The starting design is a 91-residue minibinder that lays its four strands and their neighbouring loops against a mostly helical patch of carbonic anhydrase.

Target sequence: MAEGKFATSVTCMDGRIQLPLAKWIKENYSVDYVDAITEPGVDKKVADNSDLESIKTKVGISINAHKSELIVVSGHYDCAGNPVSDEEHKSQIKKGVEVISSWNTGAKVIGVWVDDTWNVNVL

Starting binder: GKLTIFYAVDEDDLDEDEIEDGFNDFVDTGNLKAFLDFLEDLADKYDGNVLVMVDDPSIDLDADYYDDVEAKLIFIEYGDLVNAIIDVEVN

Modelled complex:
Amino acid sequence: MAEGKFATSVTCMDGRIQLPLAKWIKENYSVDYVDAITEPGVDKKVADNSDLESIKTKVGISINAHKSELIVVSGHYDCAGNPVSDEEHKSQIKKGVEVISSWNTGAKVIGVWVDDTWNVNVL
Amino acid sequence: GKLTIFYAVDEDDLDEDEIEDGFNDFVDTGNLKAFLDFLEDLADKYDGNVLVMVDDPSIDLDADYYDDVEAKLIFIEYGDLVNAIIDVEVN
């Protein structure tokens, strides 16, 4: 059995944000590991609440098997999979938090924006 | 409405036939409460865990009958753990 504390990250596939985002989560929520669940432009996909079966399954495994108590939903600057304004991204992330919260996982769900300097901002 | 049920247990403690029997009884009877109780009892016995993910607030997890249950059971191995995952659609 994996030891240590886990968080669950629902994030864009973009490699530029992976280390900054995981580091921020580990430091700000005192977890040892971050399960990464990725889709290109994931903030749009969760906000649209469509075709989420794969994401739901992976989130469920992370929460249930790894005892994760936190889900971080993110979008980021200069996202090829979701080429919309920063403000539209933030709206989609907030909507995605609502959608994922409706799954009743028991975990805290937060939304974050990764900006043009790759800093993480809580929404 | 839909829900997804996750049952996680150590690989050495998984009895797939036992899970399949409980699942088939649920599909035959529509008794969601009994199925969830069955899984919680197994989780208690084997130090496992049950998670129910529901995106339809009209679903009653204490219901003893649903008509026309459509469900799928899969097993996913992850490290030393096995997850039984049950996708359910009820009316």

At the centre, the binder's Phe6 and Leu51 cover target Gly60 and Asn64, while binder Met53 rests against target Lys56, Trp103 and Thr105. Around this nonpolar core, binder Asn49 hydrogen-bonds to target Asn64, and binder Asp55 forms a salt bridge with target Lys56.

Each step mutates the template, meaning the best binder so far. All structures and outcomes here come from prediction, with nothing measured in an assay.

Problem: What happens on changing Val54 to Lys in a loop and Glu77 to Pro in strand 3?

Solution: The ranking is about the same, and the template stays. Position 54 hydrogen-bonds to target Trp103 and Asn104 through its backbone, which lysine supplies just as valine does. Position 77 has no steady target contact in either form.

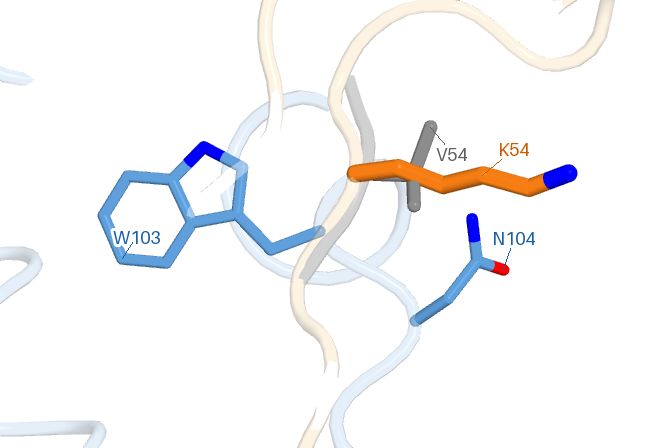
Val54 to Lys beside target Trp103 and Asn104, with the old side chain gray, the new one orange and target residues blue. Here and below, any dashes link polar atoms that lie close in one sampled model; the text goes by what most predictions agree on, which may be fewer bonds.

Problem: How about Phe6 to Glu in strand 1, with Asp80 to Phe in a loop?

Solution: The calculation disfavors the pair. Phe6 spans target Thr57, Gly60 and Asn64, whereas glutamate keeps only Gly60, probably a poor place for a charge. Phe80 loses the aspartate's hydrogen bond to the backbone of target Met1, and binder Asn49 lets go of target Asn64.

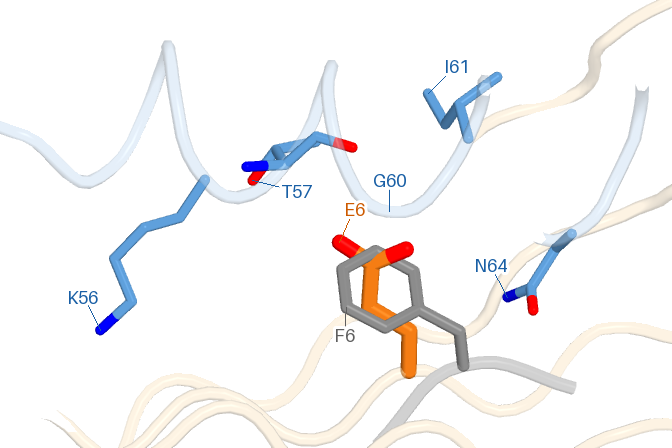
Phe6 to Glu, with target Thr57, Gly60 and Asn64.

Problem: What comes of combining Phe6 to Arg, Ala8 to Tyr, Met53 to Thr and Ile76 to Leu across three strands?

Solution: This variant ranks far lower. It cannot be placed confidently on the target, so its contacts are unknown. All four original side chains make nonpolar contacts, including Ala8 with target Ala65 and Ile76 with target Ile61, and the blame cannot be divided among them.

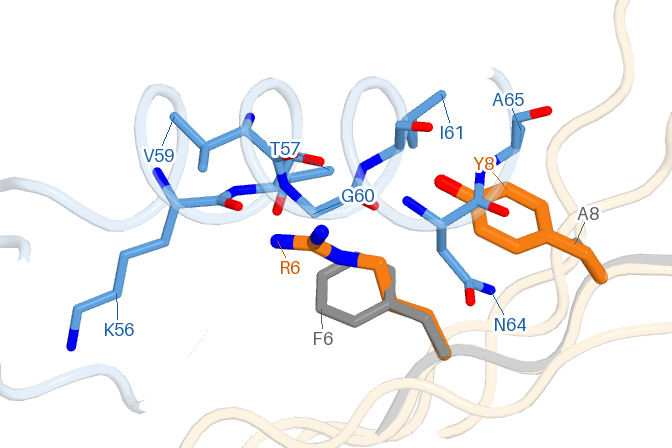
Phe6 to Arg and Ala8 to Tyr, overlaid on the template's pose near target Gly60, Asn64 and Ala65.

Problem: Where does Val54 to Lys land when paired with Tyr78 to Asp in strand 3?

Solution: It ranks far higher, and both mutations enter the template. Tyr78 leans against target His66, while aspartate hydrogen-bonds to it, a natural role for a carboxylate beside histidine. Binder Leu51 also gains a backbone hydrogen bond to target Asn64. Lys54 keeps the same backbone bonds and was part of the neutral first step, so Asp78 is the likelier cause, though it is not tested alone.

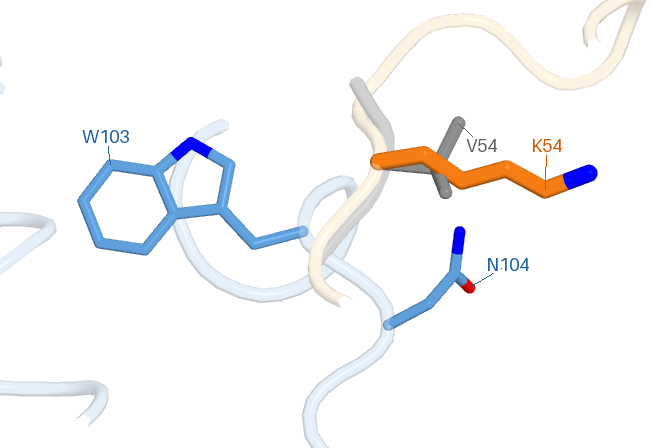
Val54 to Lys, next to target Trp103 and Asn104.

Problem: Suppose each strand takes one mutation: Phe6 to Ser, Leu51 to Gln, Ile76 to Phe and Leu81 to Met?

Solution: The set is strongly disfavored, and no reliable binding pose emerges. In the template, Leu51 touches target Gly60, Ile63, Asn64 and Thr105, next to the surface under Phe6. Making both residues polar plausibly dismantles the core, although the other two mutations may contribute.

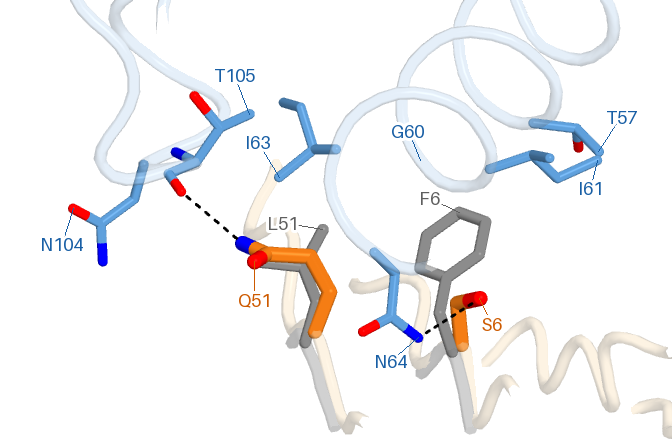
Leu51 to Gln and Phe6 to Ser, with target Gly60, Ile63, Asn64 and Thr105.

Problem: What do Met53 to Gln in strand 2 and the adjacent Lys54 to His do?

Solution: They send the design far down the ranking. Gln53 hydrogen-bonds to the backbone of target Lys56 but gives up methionine's packing against target Trp103 and Thr105. Binder Ile76 also loses target Ile61. Since His54 preserves the loop's backbone bonds, the lost nonpolar contact looks like the main cost.

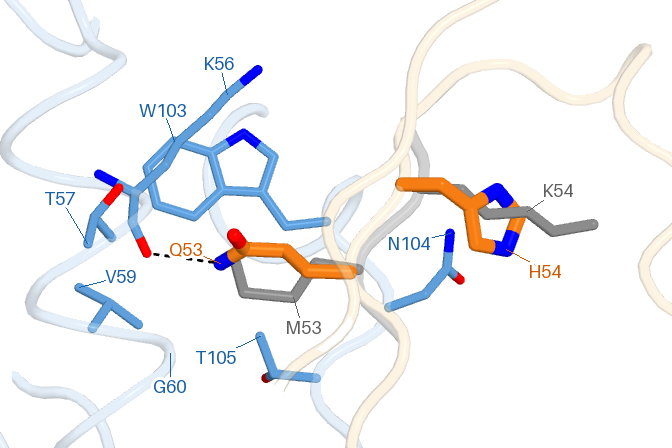
Met53 to Gln and Lys54 to His, near target Lys56, Trp103 and Thr105.

Problem: How does the template respond to Lys54 to Asn, plus Ile74 to Thr in strand 3?

Solution: The calculation favors this pair, and both carry forward. Asn54 keeps the backbone bond to target Asn104 and loses the one to Trp103, while binder Asp55 now settles against that tryptophan. Position 74 has no steady contact before or after. The loop may sit a little differently, but the contacts do not clearly explain the gain.

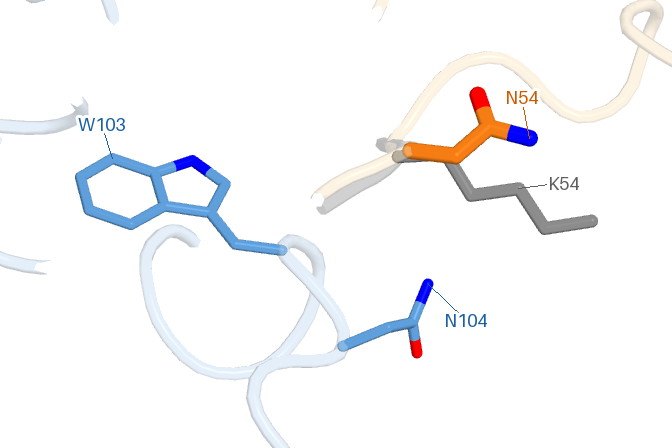
Lys54 to Asn, beside target Trp103 and Asn104.

Problem: What follows from Val50 to Gln, Asp55 to Ser, Ile76 to Trp and Asp78 to Thr?

Solution: The result ranks far lower, with no trustworthy placement on the target. Two acidic side chains disappear at once, the partners of target Lys56 and His66. Val50 and Ile76 only graze the target in the template, though a bulky tryptophan could be hard to accommodate.

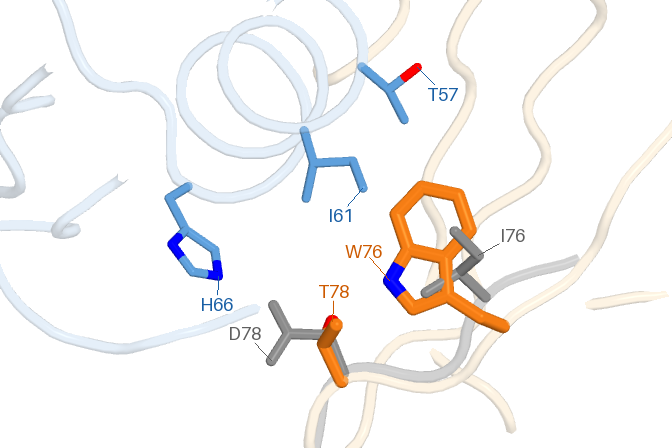
Asp78 to Thr and Ile76 to Trp, overlaid on the template's pose by target Thr57, Ile61 and His66.

Problem: What if strand 3 alone changes, with Ile76 to Ser and Asp78 to Gly?

Solution: The calculation strongly disfavors it. Ser76 only brushes target Ile61, much as isoleucine does here, but Gly78 has no side chain to hydrogen-bond with target His66. That missing bond is the visible suspect, and glycine may also loosen the strand.

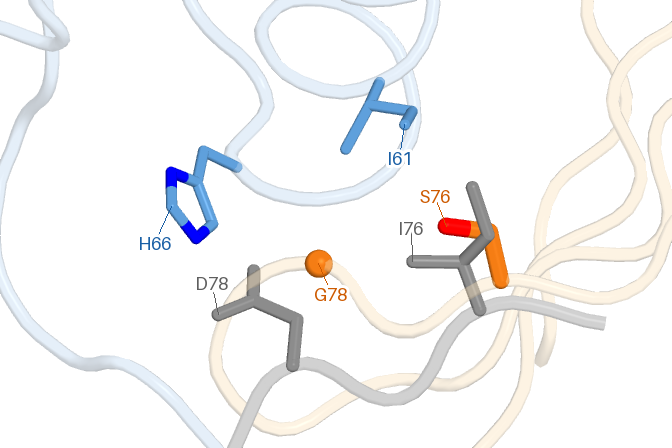
Asp78 to Gly and Ile76 to Ser, with target Ile61 and His66.

Problem: How do Asn49 to Ser in strand 2 and Asp78 to Gln fare?

Solution: They rank lower. Ser49 still hydrogen-bonds to target Asn64, though no longer to its backbone, and adds a bond to target Lys67. Gln78 makes only glancing contact with target Ile61 and His66. This suggests that a longer, neutral side chain does not substitute for aspartate there.

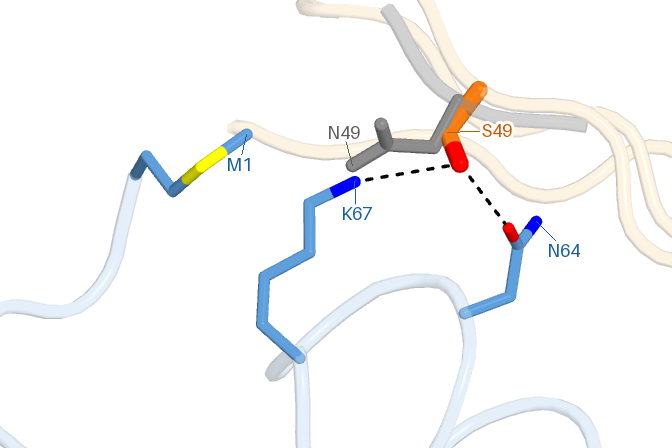
Asn49 to Ser, near target Met1, Asn64 and Lys67.

Problem: What is the effect of Val9 to Ile, Asn54 to Leu, Asp78 to Tyr and Ile85 to Val?

Solution: The combination falls far below the template. Restoring tyrosine trades the hydrogen bond to target His66 for packing against it and Ile61. Leu54 loses the backbone bond to target Asn104, Val85 no longer reaches target Ile61, and position 9 stays out of the interface. Binder Asp87 also ends up near target Glu53, a potentially repulsive pairing.

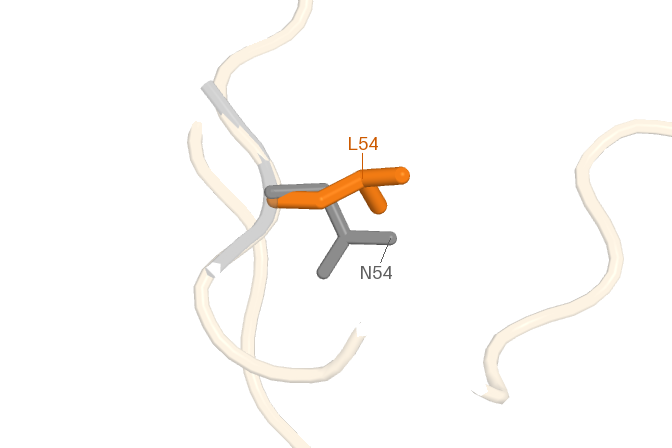
Asn54 to Leu, with no target residue close enough to be drawn.

Problem: Where do Ile76 to Arg and, in strand 4, Leu81 to Tyr leave the design?

Solution: It ranks far lower. Tyr81 retains leucine's contacts with target Met1 and Ala65 and even adds a hydrogen bond to target His66, while Arg76 finds no steady partner. The contacts do not account for so large a drop, a reminder that an extra bond need not improve a design.

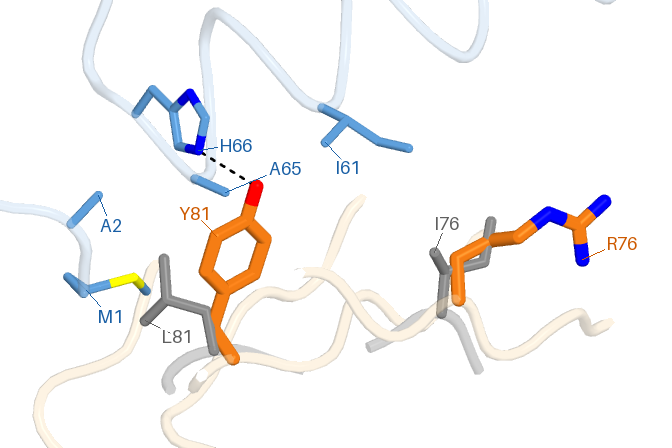
Leu81 to Tyr and Ile76 to Arg, with target Met1, Ile61, Ala65 and His66.

Problem: What about Gly48 to Ala and Asn54 to Lys in loops, with Leu81 to Gly and Ile85 to Val in strand 4?

Solution: This set is favored by the calculation and becomes the template. Val85 rests on target Thr57 instead of Ile61, and Gly81 gives up most of leucine's contact. Lys54 keeps the backbone bond to target Asn104, while Ala48 has no steady partner. No single mutation can take the credit, and the contacts offer no obvious reason for the gain.

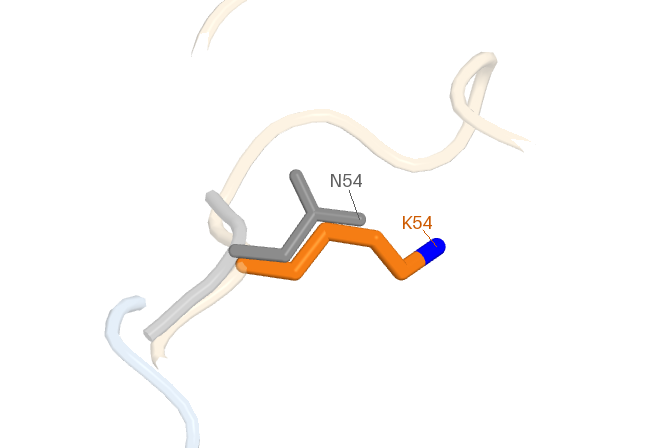
Asn54 to Lys, with no target residue near enough to appear.

Problem: How does the calculation treat Phe6 to Val together with Asp55 to Glu?

Solution: It disfavors them. Glu55 preserves the salt bridge to target Lys56 and the contact with Trp103. Val6 is still nonpolar but falls short of target Thr57, and binder Asn49 and Val50 each lose a hydrogen bond to target Asn64. The reach of the phenyl ring seems to matter as well as its greasiness.

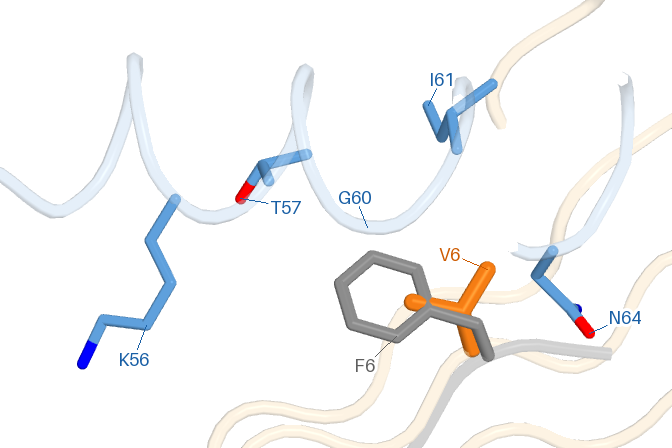
Phe6 to Val, facing target Thr57, Gly60, Ile61 and Asn64.

Problem: What happens with Asn49 to Tyr and Asp80 to His?

Solution: The pair ranks lower. Tyr49 lies against target Lys67 and drops the bond to the backbone of target Asn64. His80 touches target Met1 and His66 but forfeits the bond to the Met1 backbone. Both swap a short hydrogen-bonding side chain for a ring, apparently a poor trade overall.

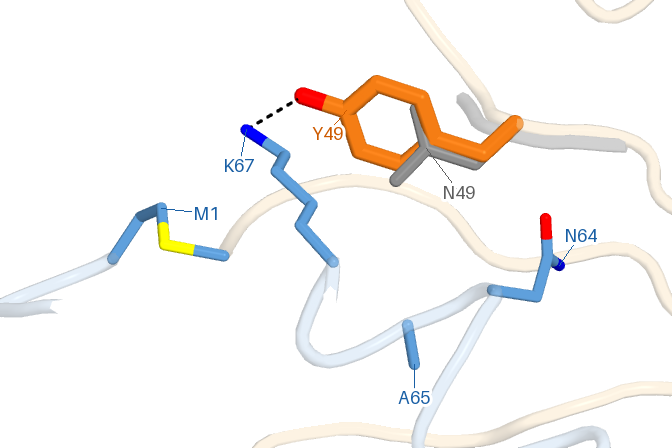
Asn49 to Tyr, near target Asn64, Ala65 and Lys67.

Problem: How does Glu40 to Tyr in helix 2 do alongside Leu51 to Asn, Met53 to Phe and Ile76 to Phe?

Solution: The variant is heavily disfavored, and its position on the target is uncertain. Glu40 has no steady target contact in the template, so suspicion falls on the three packing positions. Asparagine makes the core more polar, and two rigid rings may not fit where methionine and isoleucine do.

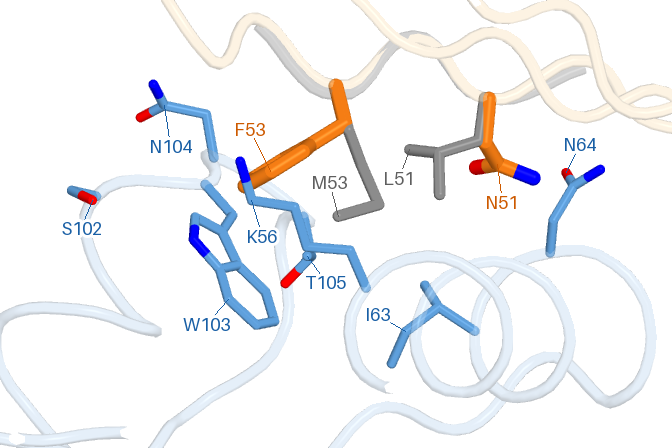
Leu51 to Asn and Met53 to Phe, overlaid on the template's pose near target Lys56, Ile63, Asn64 and Trp103.

Problem: What do Ala8 to Leu and Met53 to Tyr bring?

Solution: They rank far lower, and the prediction settles on no dependable pose. In the template, Ala8 meets target Ala65, and the flexible Met53 fits among target Lys56, Trp103 and Thr105. Both replacements are larger, so crowding at either site is a reasonable guess.

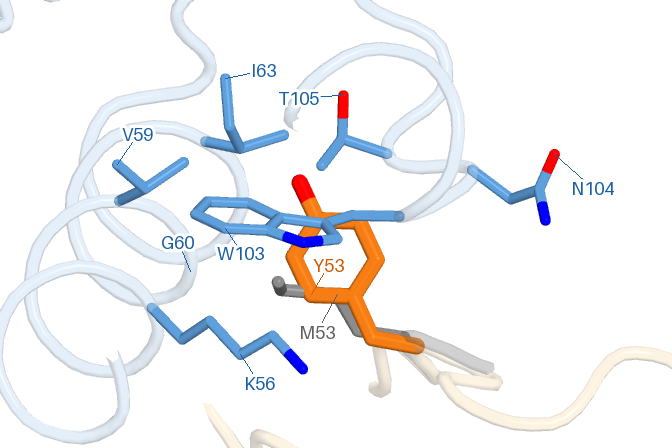
Met53 to Tyr, overlaid on the template's pose beside target Lys56, Trp103 and Thr105.

Problem: What results from Thr74 to Asp in strand 3 and Asn83 to Phe in strand 4?

Solution: The calculation puts this pair far below the template. Phe83 keeps asparagine's contact with target Ile61 and adds Ala65, while position 74 still has no steady partner. Binder Asn49 gains a bond to target Lys67, but binder Val50 and Leu51 lose their backbone bonds to target Asn64. The mutations may therefore shift strand 2 out of position.

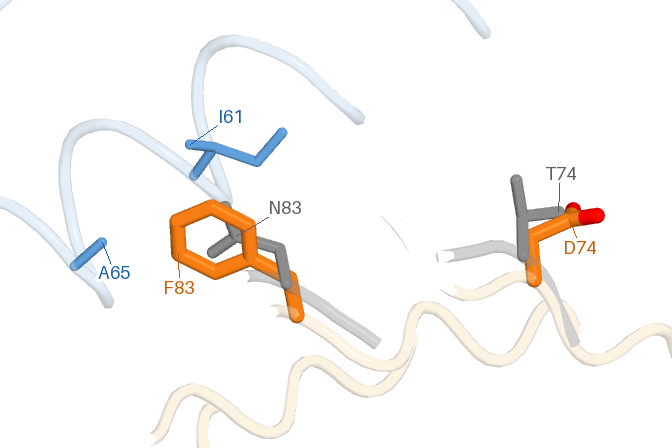
Asn83 to Phe and Thr74 to Asp, with target Ile61 and Ala65.

The best design overall is the template from the thirteenth step, which ranks far higher than the start and has a confidently predicted interface. It carries Gly48 to Ala, Val54 to Lys, Ile74 to Thr, Tyr78 to Asp, Leu81 to Gly and Ile85 to Val.

Final binder: GKLTIFYAVDEDDLDEDEIEDGFNDFVDTGNLKAFLDFLEDLADKYDANVLVMKDDPSIDLDADYYDDVEAKLTFIEDGDGVNAVIDVEVN

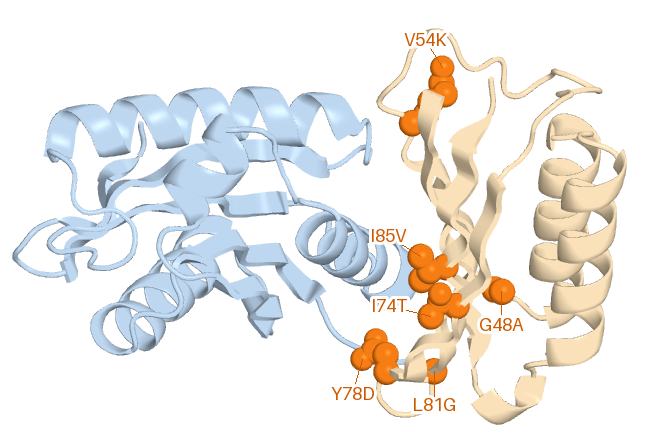
The final complex, with the target pale blue, the binder pale orange and side chains that differ from the start as orange spheres.

Because every step combines mutations, the preferences of individual positions are inferences. The predictions favor a closely fitted nonpolar core on the binder: Phe6 over target Thr57, Gly60 and Ile61, Leu51 by target Ile63, and flexible Met53 against target Trp103. A small Ala8 faces target Ala65, and Ile76 meets target Ile61.

Around that core, they favor short polar side chains with specific partners: binder Asp78 for target His66, Asp55 for target Lys56, Asn49 for target Asn64 and Asp80 for the backbone of target Met1. Strand 2 also holds target Asn64 through its backbone. Binder position 54 likewise works through its backbone and accepts valine, lysine or asparagine.

The designs the predictions disfavor put polar or charged residues in the core, shrink Phe6, enlarge Ala8, place rings at binder positions 53 or 76, or replace Asp78. Extra contacts at the rim are also best avoided when they cost the hydrogen bonds to target Asn64.